# A nanobody against an HTH hxlR-type domain-containing protein

Our target was an HTH hxlR-type domain-containing protein from Bacteroidota.

Target sequence: MYGAVLKIIEMGTTTQIEPKINVRDNRSSCPISTSLEILGDNWSLILIRDLFLERTTFTDFSNSLENISSNILSDRINKLQNFNLINYRLHPNNRKVKQYYLTEAGIELYPVIYDLLIWGTKHLDMKFHPRLNDWYINNKNKNREDSIRCSILGYKKFKSVLLNY

Starting nanobody, numbered sequentially rather than by an antibody scheme: QVQLVESGGGLVQPGGSLRLSCVASGFSISGIAMNWFRQAPGKEREFVAGVIDSYGFTYYADSVKGRFTVSRDDAKNTVYLQMNSLKPEDTGVYYCKRNRVPFEPALWGQGTQVTVSS

Predicted complex (target, then binder):
Amino acid sequence: MYGAVLKIIEMGTTTQIEPKINVRDNRSSCPISTSLEILGDNWSLILIRDLFLERTTFTDFSNSLENISSNILSDRINKLQNFNLINYRLHPNNRKVKQYYLTEAGIELYPVIYDLLIWGTKHLDMKFHPRLNDWYINNKNKNREDSIRCSILGYKKFKSVLLNY
Amino acid sequence: QVQLVESGGGLVQPGGSLRLSCVASGFSISGIAMNWFRQAPGKEREFVAGVIDSYGFTYYADSVKGRFTVSRDDAKNTVYLQMNSLKPEDTGVYYCKRNRVPFEPALWGQGTQVTVSS
Repeated sequence: MYGAVLKIIEMGTTTQIEPKINVRDNRSSCPISTSLEILGDNWSLILIRDLFLERTTFTDFSNSLENISSNILSDRINKLQNFNLINYRLHPNNRKVKQYYLTEAGIELYPVIYDLLIWGTKHLDMKFHPRLNDWYINNKNKNREDSIRCSILGYKKFKSVLLNY
Repeated sequence: QVQLVESGGGLVQPGGSLRLSCVASGFSISGIAMNWFRQAPGKEREFVAGVIDSYGFTYYADSVKGRFTVSRDDAKNTVYLQMNSLKPEDTGVYYCKRNRVPFEPALWGQGTQVTVSS
């Protein structure tokens, strides 16, 4: 029963209610504080970002510009899986390789990633990666809600290709 | 400077073969899904083939399945399209593409012409 319900919710076409994420030992009843028990480290949101960039394998994540160590990467992947923000399937060409993807709860973190990026580009004194700078120049005046919707739809299309072979 | 450059197009007879290359500059293709599109005169661009990763996850338009093979060499920052058993309807300009993802615009190459004619 739970497996079938989770499968329906994961496919994103349903009247079914997705199970709530349980956080043990949260520091307070504040949802911001409780969300940080999951996301409040240097790596979790970077992995979510990389999944939206259509990266899917441990090797892909280990090659990110932030140079995450393999033991930290393994730990953070397990944490995100345990909190039902990502899942995986076995790679069709190599059964020892996992292809990770975002769940619906994970996909709903995109607006958080987007707003963090916008806040950072506005307030931080830094040089931006050239690809991000090009995106920012072309998108700084675009409607936020449309930008978010298009990006989420693009990821869901990629996820559909990934899961259907 | 960030770009994709296709090569390997040309004139070929029906039943012939061509191998297209797409070299990326200014970014690494490692870990990034890469695609081929084509456009015949007077038609919209259409998807041809894609490769998601170096483990060989590929997918194809129905019209090219079994005839075309997409591959990648991340060490050379290059994507390939092997086109066999070519037909006149395969004629068009072939484009390499990195899909639009959050915070990065779609990137298209300039294209390479493939003409299949007797």

Every structure and binding effect here was predicted by computer, not measured.

## The CDR3 loop

Once p.Arg98Trp + p.Phe103Tyr were in the sequence, predicted affinity was lower. In the starting nanobody, Arg98 sat near the like charge of target Arg131, while Phe103 nestled among target Tyr110, Ile113, Tyr114, Leu117 and Trp135. A hydroxyl may have suited that greasy patch poorly, but the variant could not be placed reliably, and either mutation could have been responsible. The start remained our working design.

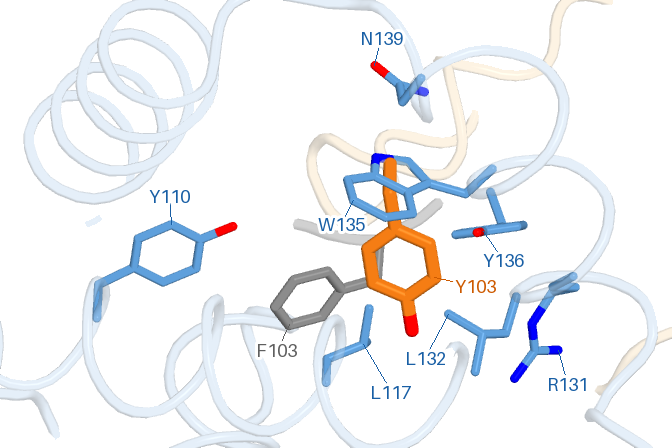
Here p.Phe103Tyr is laid onto the earlier pose, with the old side chain gray, the new one orange, and target residues including Tyr110, Leu117 and Trp135 blue. In every panel, a dashed line is a polar contact in that particular model; the text goes by what most predictions agree on, which may be fewer bonds.

After p.Asn99His, the computed affinity was lower. Asn99 had only grazed target Glu54, and the histidine design had no dependable pose, so the contacts left this loss unexplained. We kept asparagine.

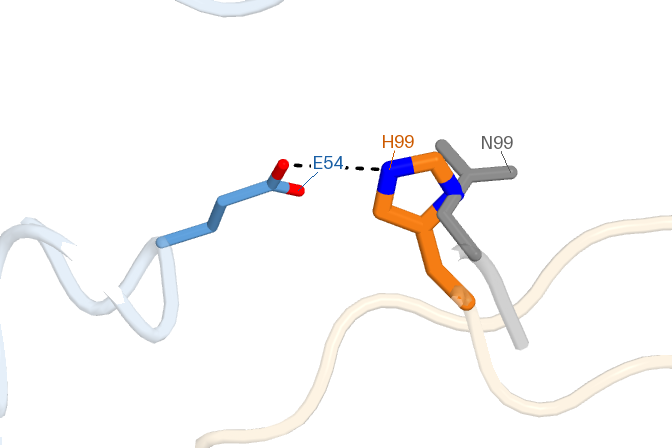
This is p.Asn99His beside target Glu54.

## CDR2 and CDR3 along the target's helices

For p.Ile52Val + p.Tyr59Ile, the model expected binding to rise, and this became the working design. Both smaller, aliphatic side chains kept their partners, target Phe158 and Val161 respectively, but the nanobody shifted. Its Arg100 now met target Leu53, and its Pro102 met target Arg49 and Leu53. Meanwhile, binder Asp53 lost a hydrogen bond to target Gln99, and binder Val101 eased off target Leu53 and Glu54. Perhaps the pair allowed a better overall seating.

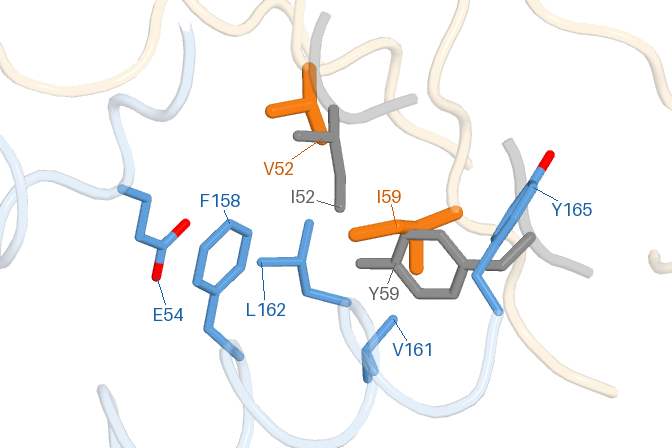
Here are p.Ile52Val + p.Tyr59Ile with target Phe158 and Val161.

Now consider p.Phe103Thr. Relative to the working design, predicted affinity was raised, and we carried it forward. In the shifted pose, Phe103 lay against target His129, away from its original hydrophobic patch. Threonine only brushed target Leu65, His129 and Leu132, while binder Asp53 gained packing with target Thr57. Apparently the large ring was no longer earning its place.

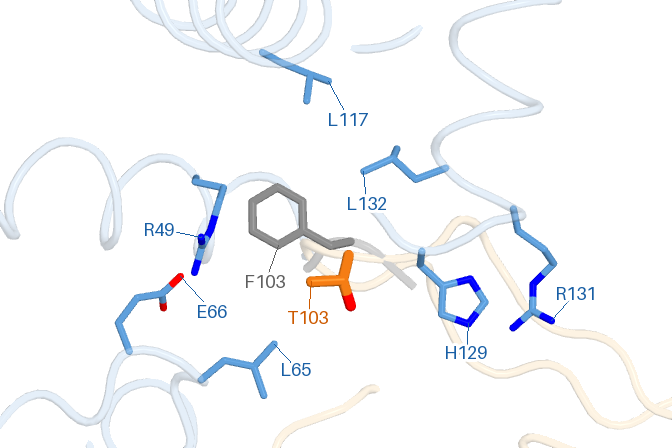
This is p.Phe103Thr near target Leu65, His129 and Leu132.

Modelled binding after p.Tyr55Gly + p.Pro102Leu deteriorated sharply, and neither was kept. Tyr55 had rested on target Thr57, Thr59, His91 and Val97, with a hydrogen bond to Thr59 and a backbone one to Asn93. Binder Pro102 had leaned on target Arg49 and Leu53. No trustworthy pose emerged; losing the aromatic ring, the proline's rigidity, or both could have been the cause.

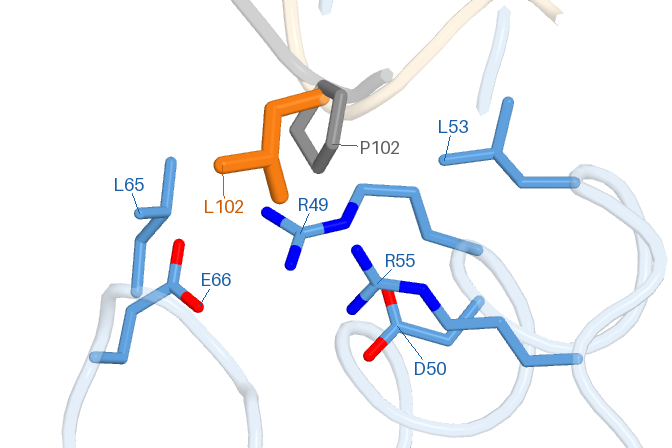
Here p.Pro102Leu is laid onto the earlier pose near target Arg49 and Leu53.

Once p.Thr58Gln was in place, expected affinity was far lower, so threonine stayed. Both residues merely skimmed target Tyr165, but the pose moved and binder Asp53 lost its packing with target Thr57. The beta-branched threonine may have supported CDR2's shape.

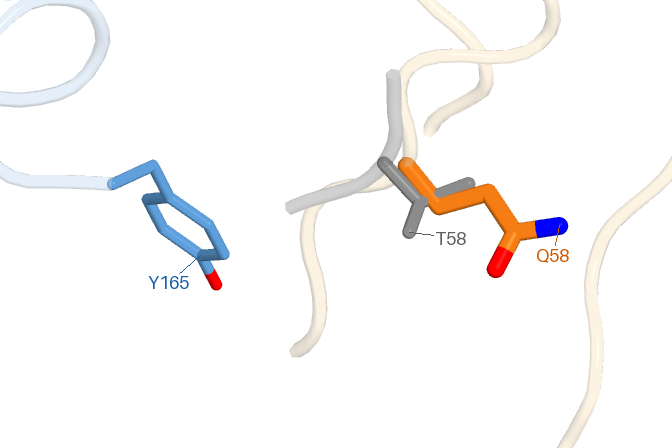
This is p.Thr58Gln beside target Tyr165.

After p.Glu104His, predicted affinity was lower, and we kept glutamate. Glu104 had packed against and hydrogen-bonded to target His129, and formed a salt bridge with target Arg131. Histidine made only glancing contact with target Leu132 and Asp134. A mostly neutral ring was probably a poor substitute for a carboxylate beside arginine.

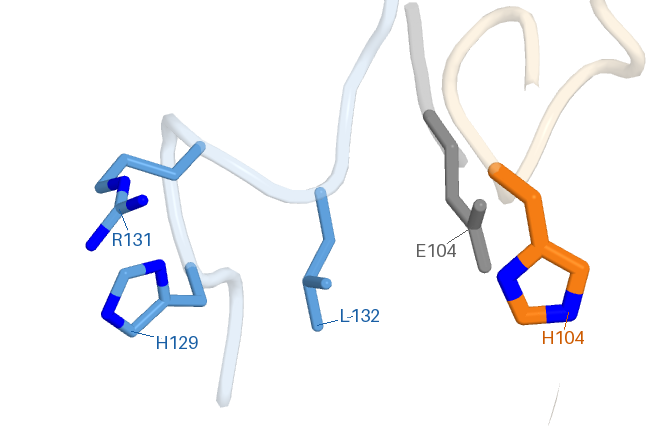
Here is p.Glu104His with target His129, Arg131 and Leu132.

For p.Phe57Pro + p.Leu107Met, the model expected binding to fall steeply, and both were dropped. Phe57 had lain against target Pro92, Leu162 and Tyr165, whereas binder Leu107 hardly reached target Arg131. Proline removed an aromatic surface and constrained the backbone, making it the likelier culprit, but the mutations came together and the new pose was uncertain.

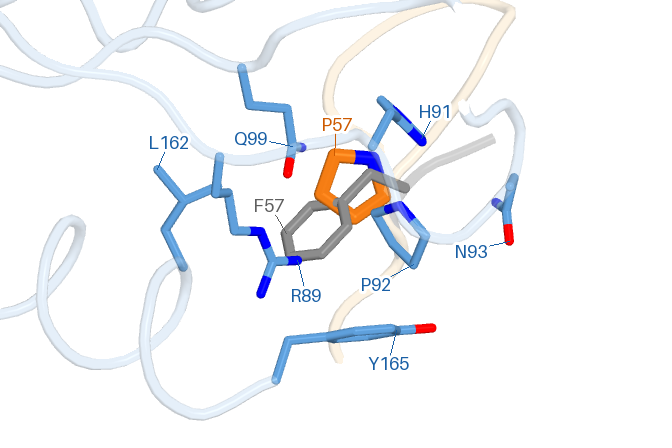
Here p.Phe57Pro is laid onto the earlier pose among target Pro92, Leu162 and Tyr165.

## CDR1, facing target Glu54 and Asn63

Next, consider p.Ser30Ala + p.Ala33Pro. Computed affinity was raised, giving us a new working design. Binder position 30 stayed at the fringe of target Asn63. Ala33 had lacked a steady partner, but proline packed against target Glu54, and binder Phe57 picked up target Gln99. That packing, or a stiffer loop, may have helped, though neither mutation was tested alone.

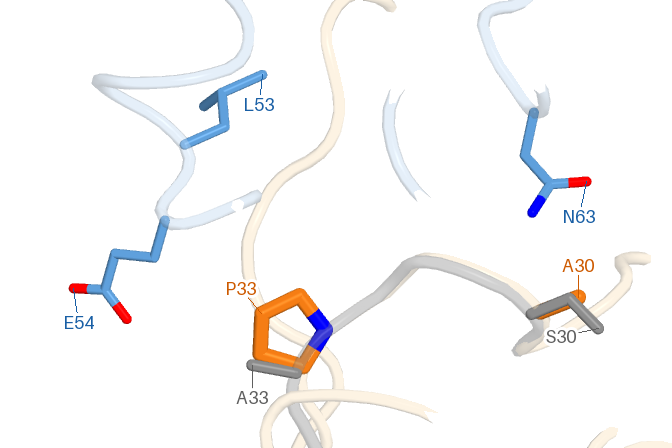
These are p.Ser30Ala + p.Ala33Pro with target Glu54 and Asn63.

Predicted binding after p.Ala30His + p.Pro33Val deteriorated greatly, so neither survived. Yet His30 gained a hydrogen bond to target Asn63, and Val33 still touched target Glu54. Binder Asn99 traded its hydrogen bond with target Glu54 for one to the backbone of target Leu53. These contacts did not readily explain so large a loss; a new hydrogen bond was no guarantee of improvement.

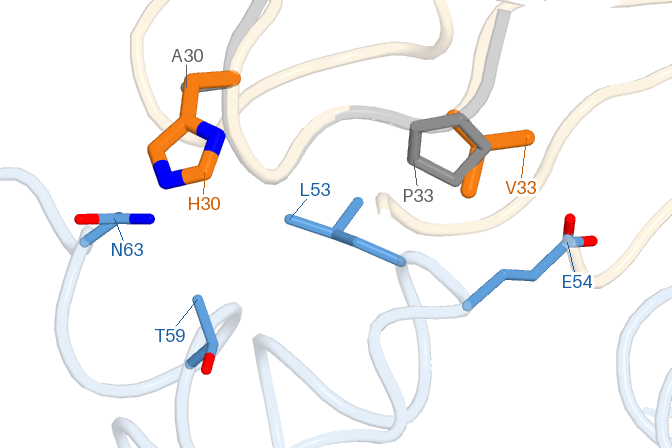
These are p.Ala30His + p.Pro33Val with target Leu53, Glu54 and Asn63.

## Across the binding loops

Once p.Tyr55Gly + p.Thr103Phe were introduced, modelled affinity was far lower, and the working design stood. Glycine removed the ring and hydroxyl that had engaged target Thr57, Thr59, His91 and Val97. Phenylalanine restored bulk where threonine had lightly touched target Leu65, His129 and Leu132. The complex could not be modelled confidently. Both designs lacking Tyr55 had now fared badly, suggesting an anchor, although each carried another mutation.

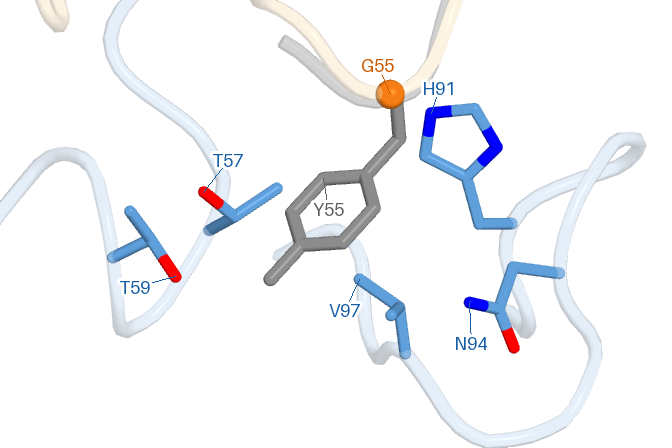
Here p.Tyr55Gly is laid onto the earlier pose near target Thr57, Thr59, His91 and Val97.

After p.Ser28Thr, expected affinity was about the same, and serine stayed. Neither residue made lasting contact with the target. Binder Phe57 lost its packing with target Gln99, apparently at little cost.

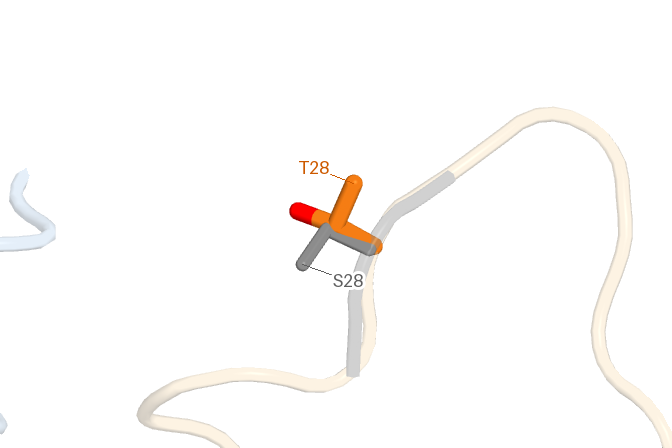
This is p.Ser28Thr, with no target residue close enough to draw.

For p.Val101Ile, the model expected binding roughly to hold, so we kept valine. Either side chain just skirted target Leu53 and Arg55, probably leaving the extra carbon little to do. Binder Thr103 gained packing with target Leu65, without evident benefit.

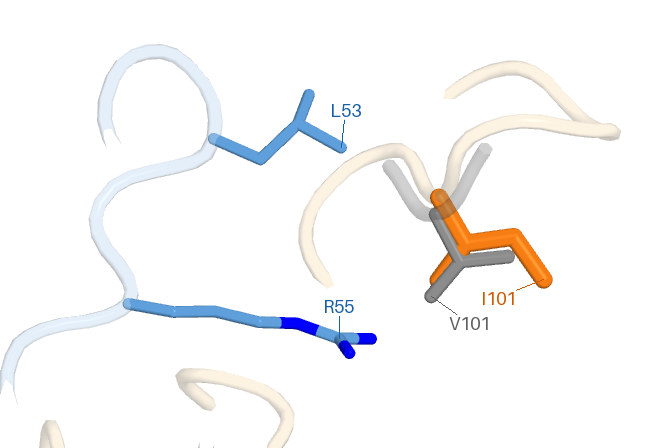
Here is p.Val101Ile beside target Leu53 and Arg55.

Then take p.Pro33Arg + p.Ala106Pro. Predicted affinity was raised, and both joined the working design. Arg33 replaced proline's packing against target Glu54 with a salt bridge. Pro106 settled against target Trp135, where alanine had made no steady contact. Charge pairing and ring packing plausibly outweighed the lost Phe57 contact with target Gln99 and the lost Asn99 hydrogen bond to target Glu54, but we could not apportion the credit.

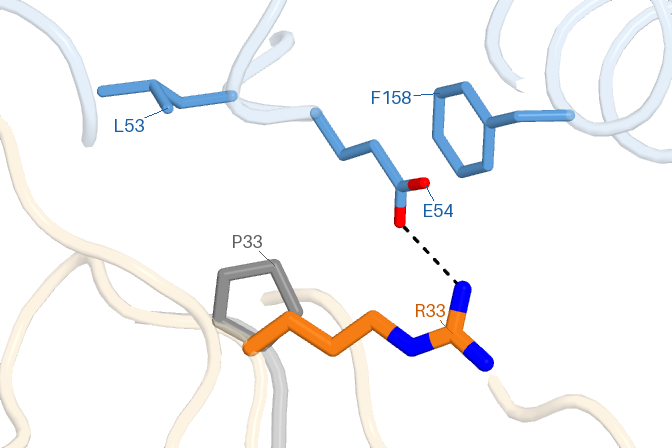
This is p.Pro33Arg with target Leu53, Glu54 and Phe158.

Computed binding after p.Phe57Tyr + p.Arg100His deteriorated severely, and both were discarded. Tyr57 kept target Pro92 and Leu162 and hydrogen-bonded to the backbone of target Val161, but no longer packed against Tyr165. Binder Arg100 had spanned target Leu53 and Trp135; the shorter histidine scarcely reached Leu53. Binder Val101 gained packing there, while Pro102 lost target Arg49 and Pro105 lost target His129. A loosened CDR3 may have contributed, though neither mutation was isolated.

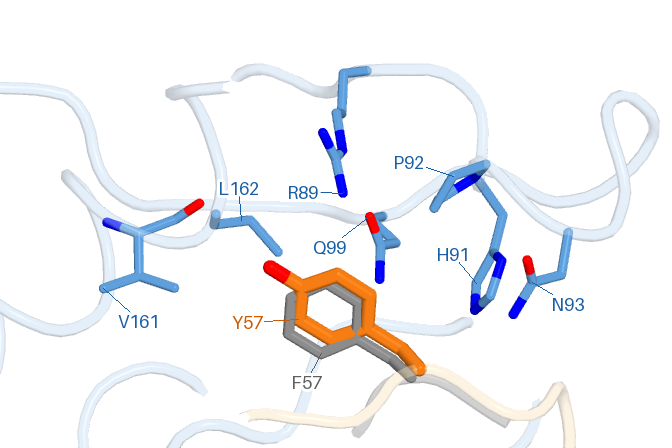
Here is p.Phe57Tyr among target Pro92, Val161 and Leu162.

## The whole interface

The best design carried p.Ser30Ala + p.Ala33Arg + p.Ile52Val + p.Tyr59Ile + p.Phe103Thr + p.Ala106Pro. It was predicted to bind far better than the start, with a confidently modelled interface.

Final sequence: QVQLVESGGGLVQPGGSLRLSCVASGFSIAGIRMNWFRQAPGKEREFVAGVVDSYGFTIYADSVKGRFTVSRDDAKNTVYLQMNSLKPEDTGVYYCKRNRVPTEPPLWGQGTQVTVSS

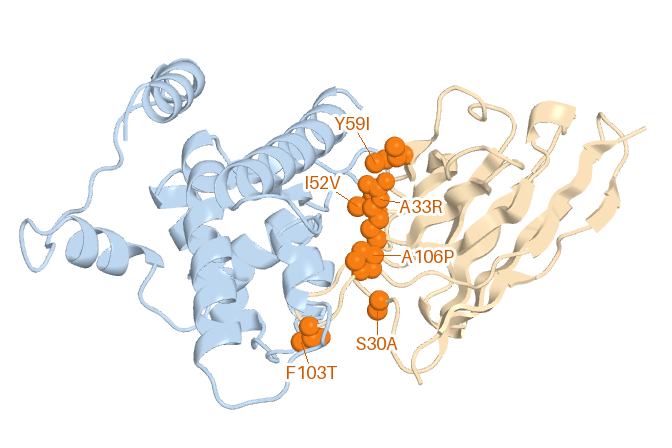
The whole final complex shows the target in pale blue and the binder in pale orange, with side chains that differ from the start as orange spheres.

So what did this target want? In CDR2, the predictions favored aromatic side chains at 55 and 57: tyrosine against target Thr57, His91 and Val97, hydrogen-bonded to Thr59, and phenylalanine against target Pro92, Leu162 and Tyr165. Binder Asp53 hydrogen-bonded to target His91, while compact aliphatic residues at 52 and 59 covered target Phe158 and Val161.

Elsewhere, the favored design paired a positive charge at 33 with target Glu54 and laid the long Arg100 across target Leu53 and Trp135. Its prolines at 102, 105 and 106 together met target Arg49, Leu53, His129, Arg131 and Trp135. Small threonine beat phenylalanine at 103, and glutamate beat histidine at 104, although Glu104 finally retained only its packing against target His129.

The predictions argued against histidine at 99, glutamine at 58 and, on the evidence of paired mutations, stripping the rings from 55 or 57. Above all, they favored preserving the packing across the loops over adding an isolated hydrogen bond.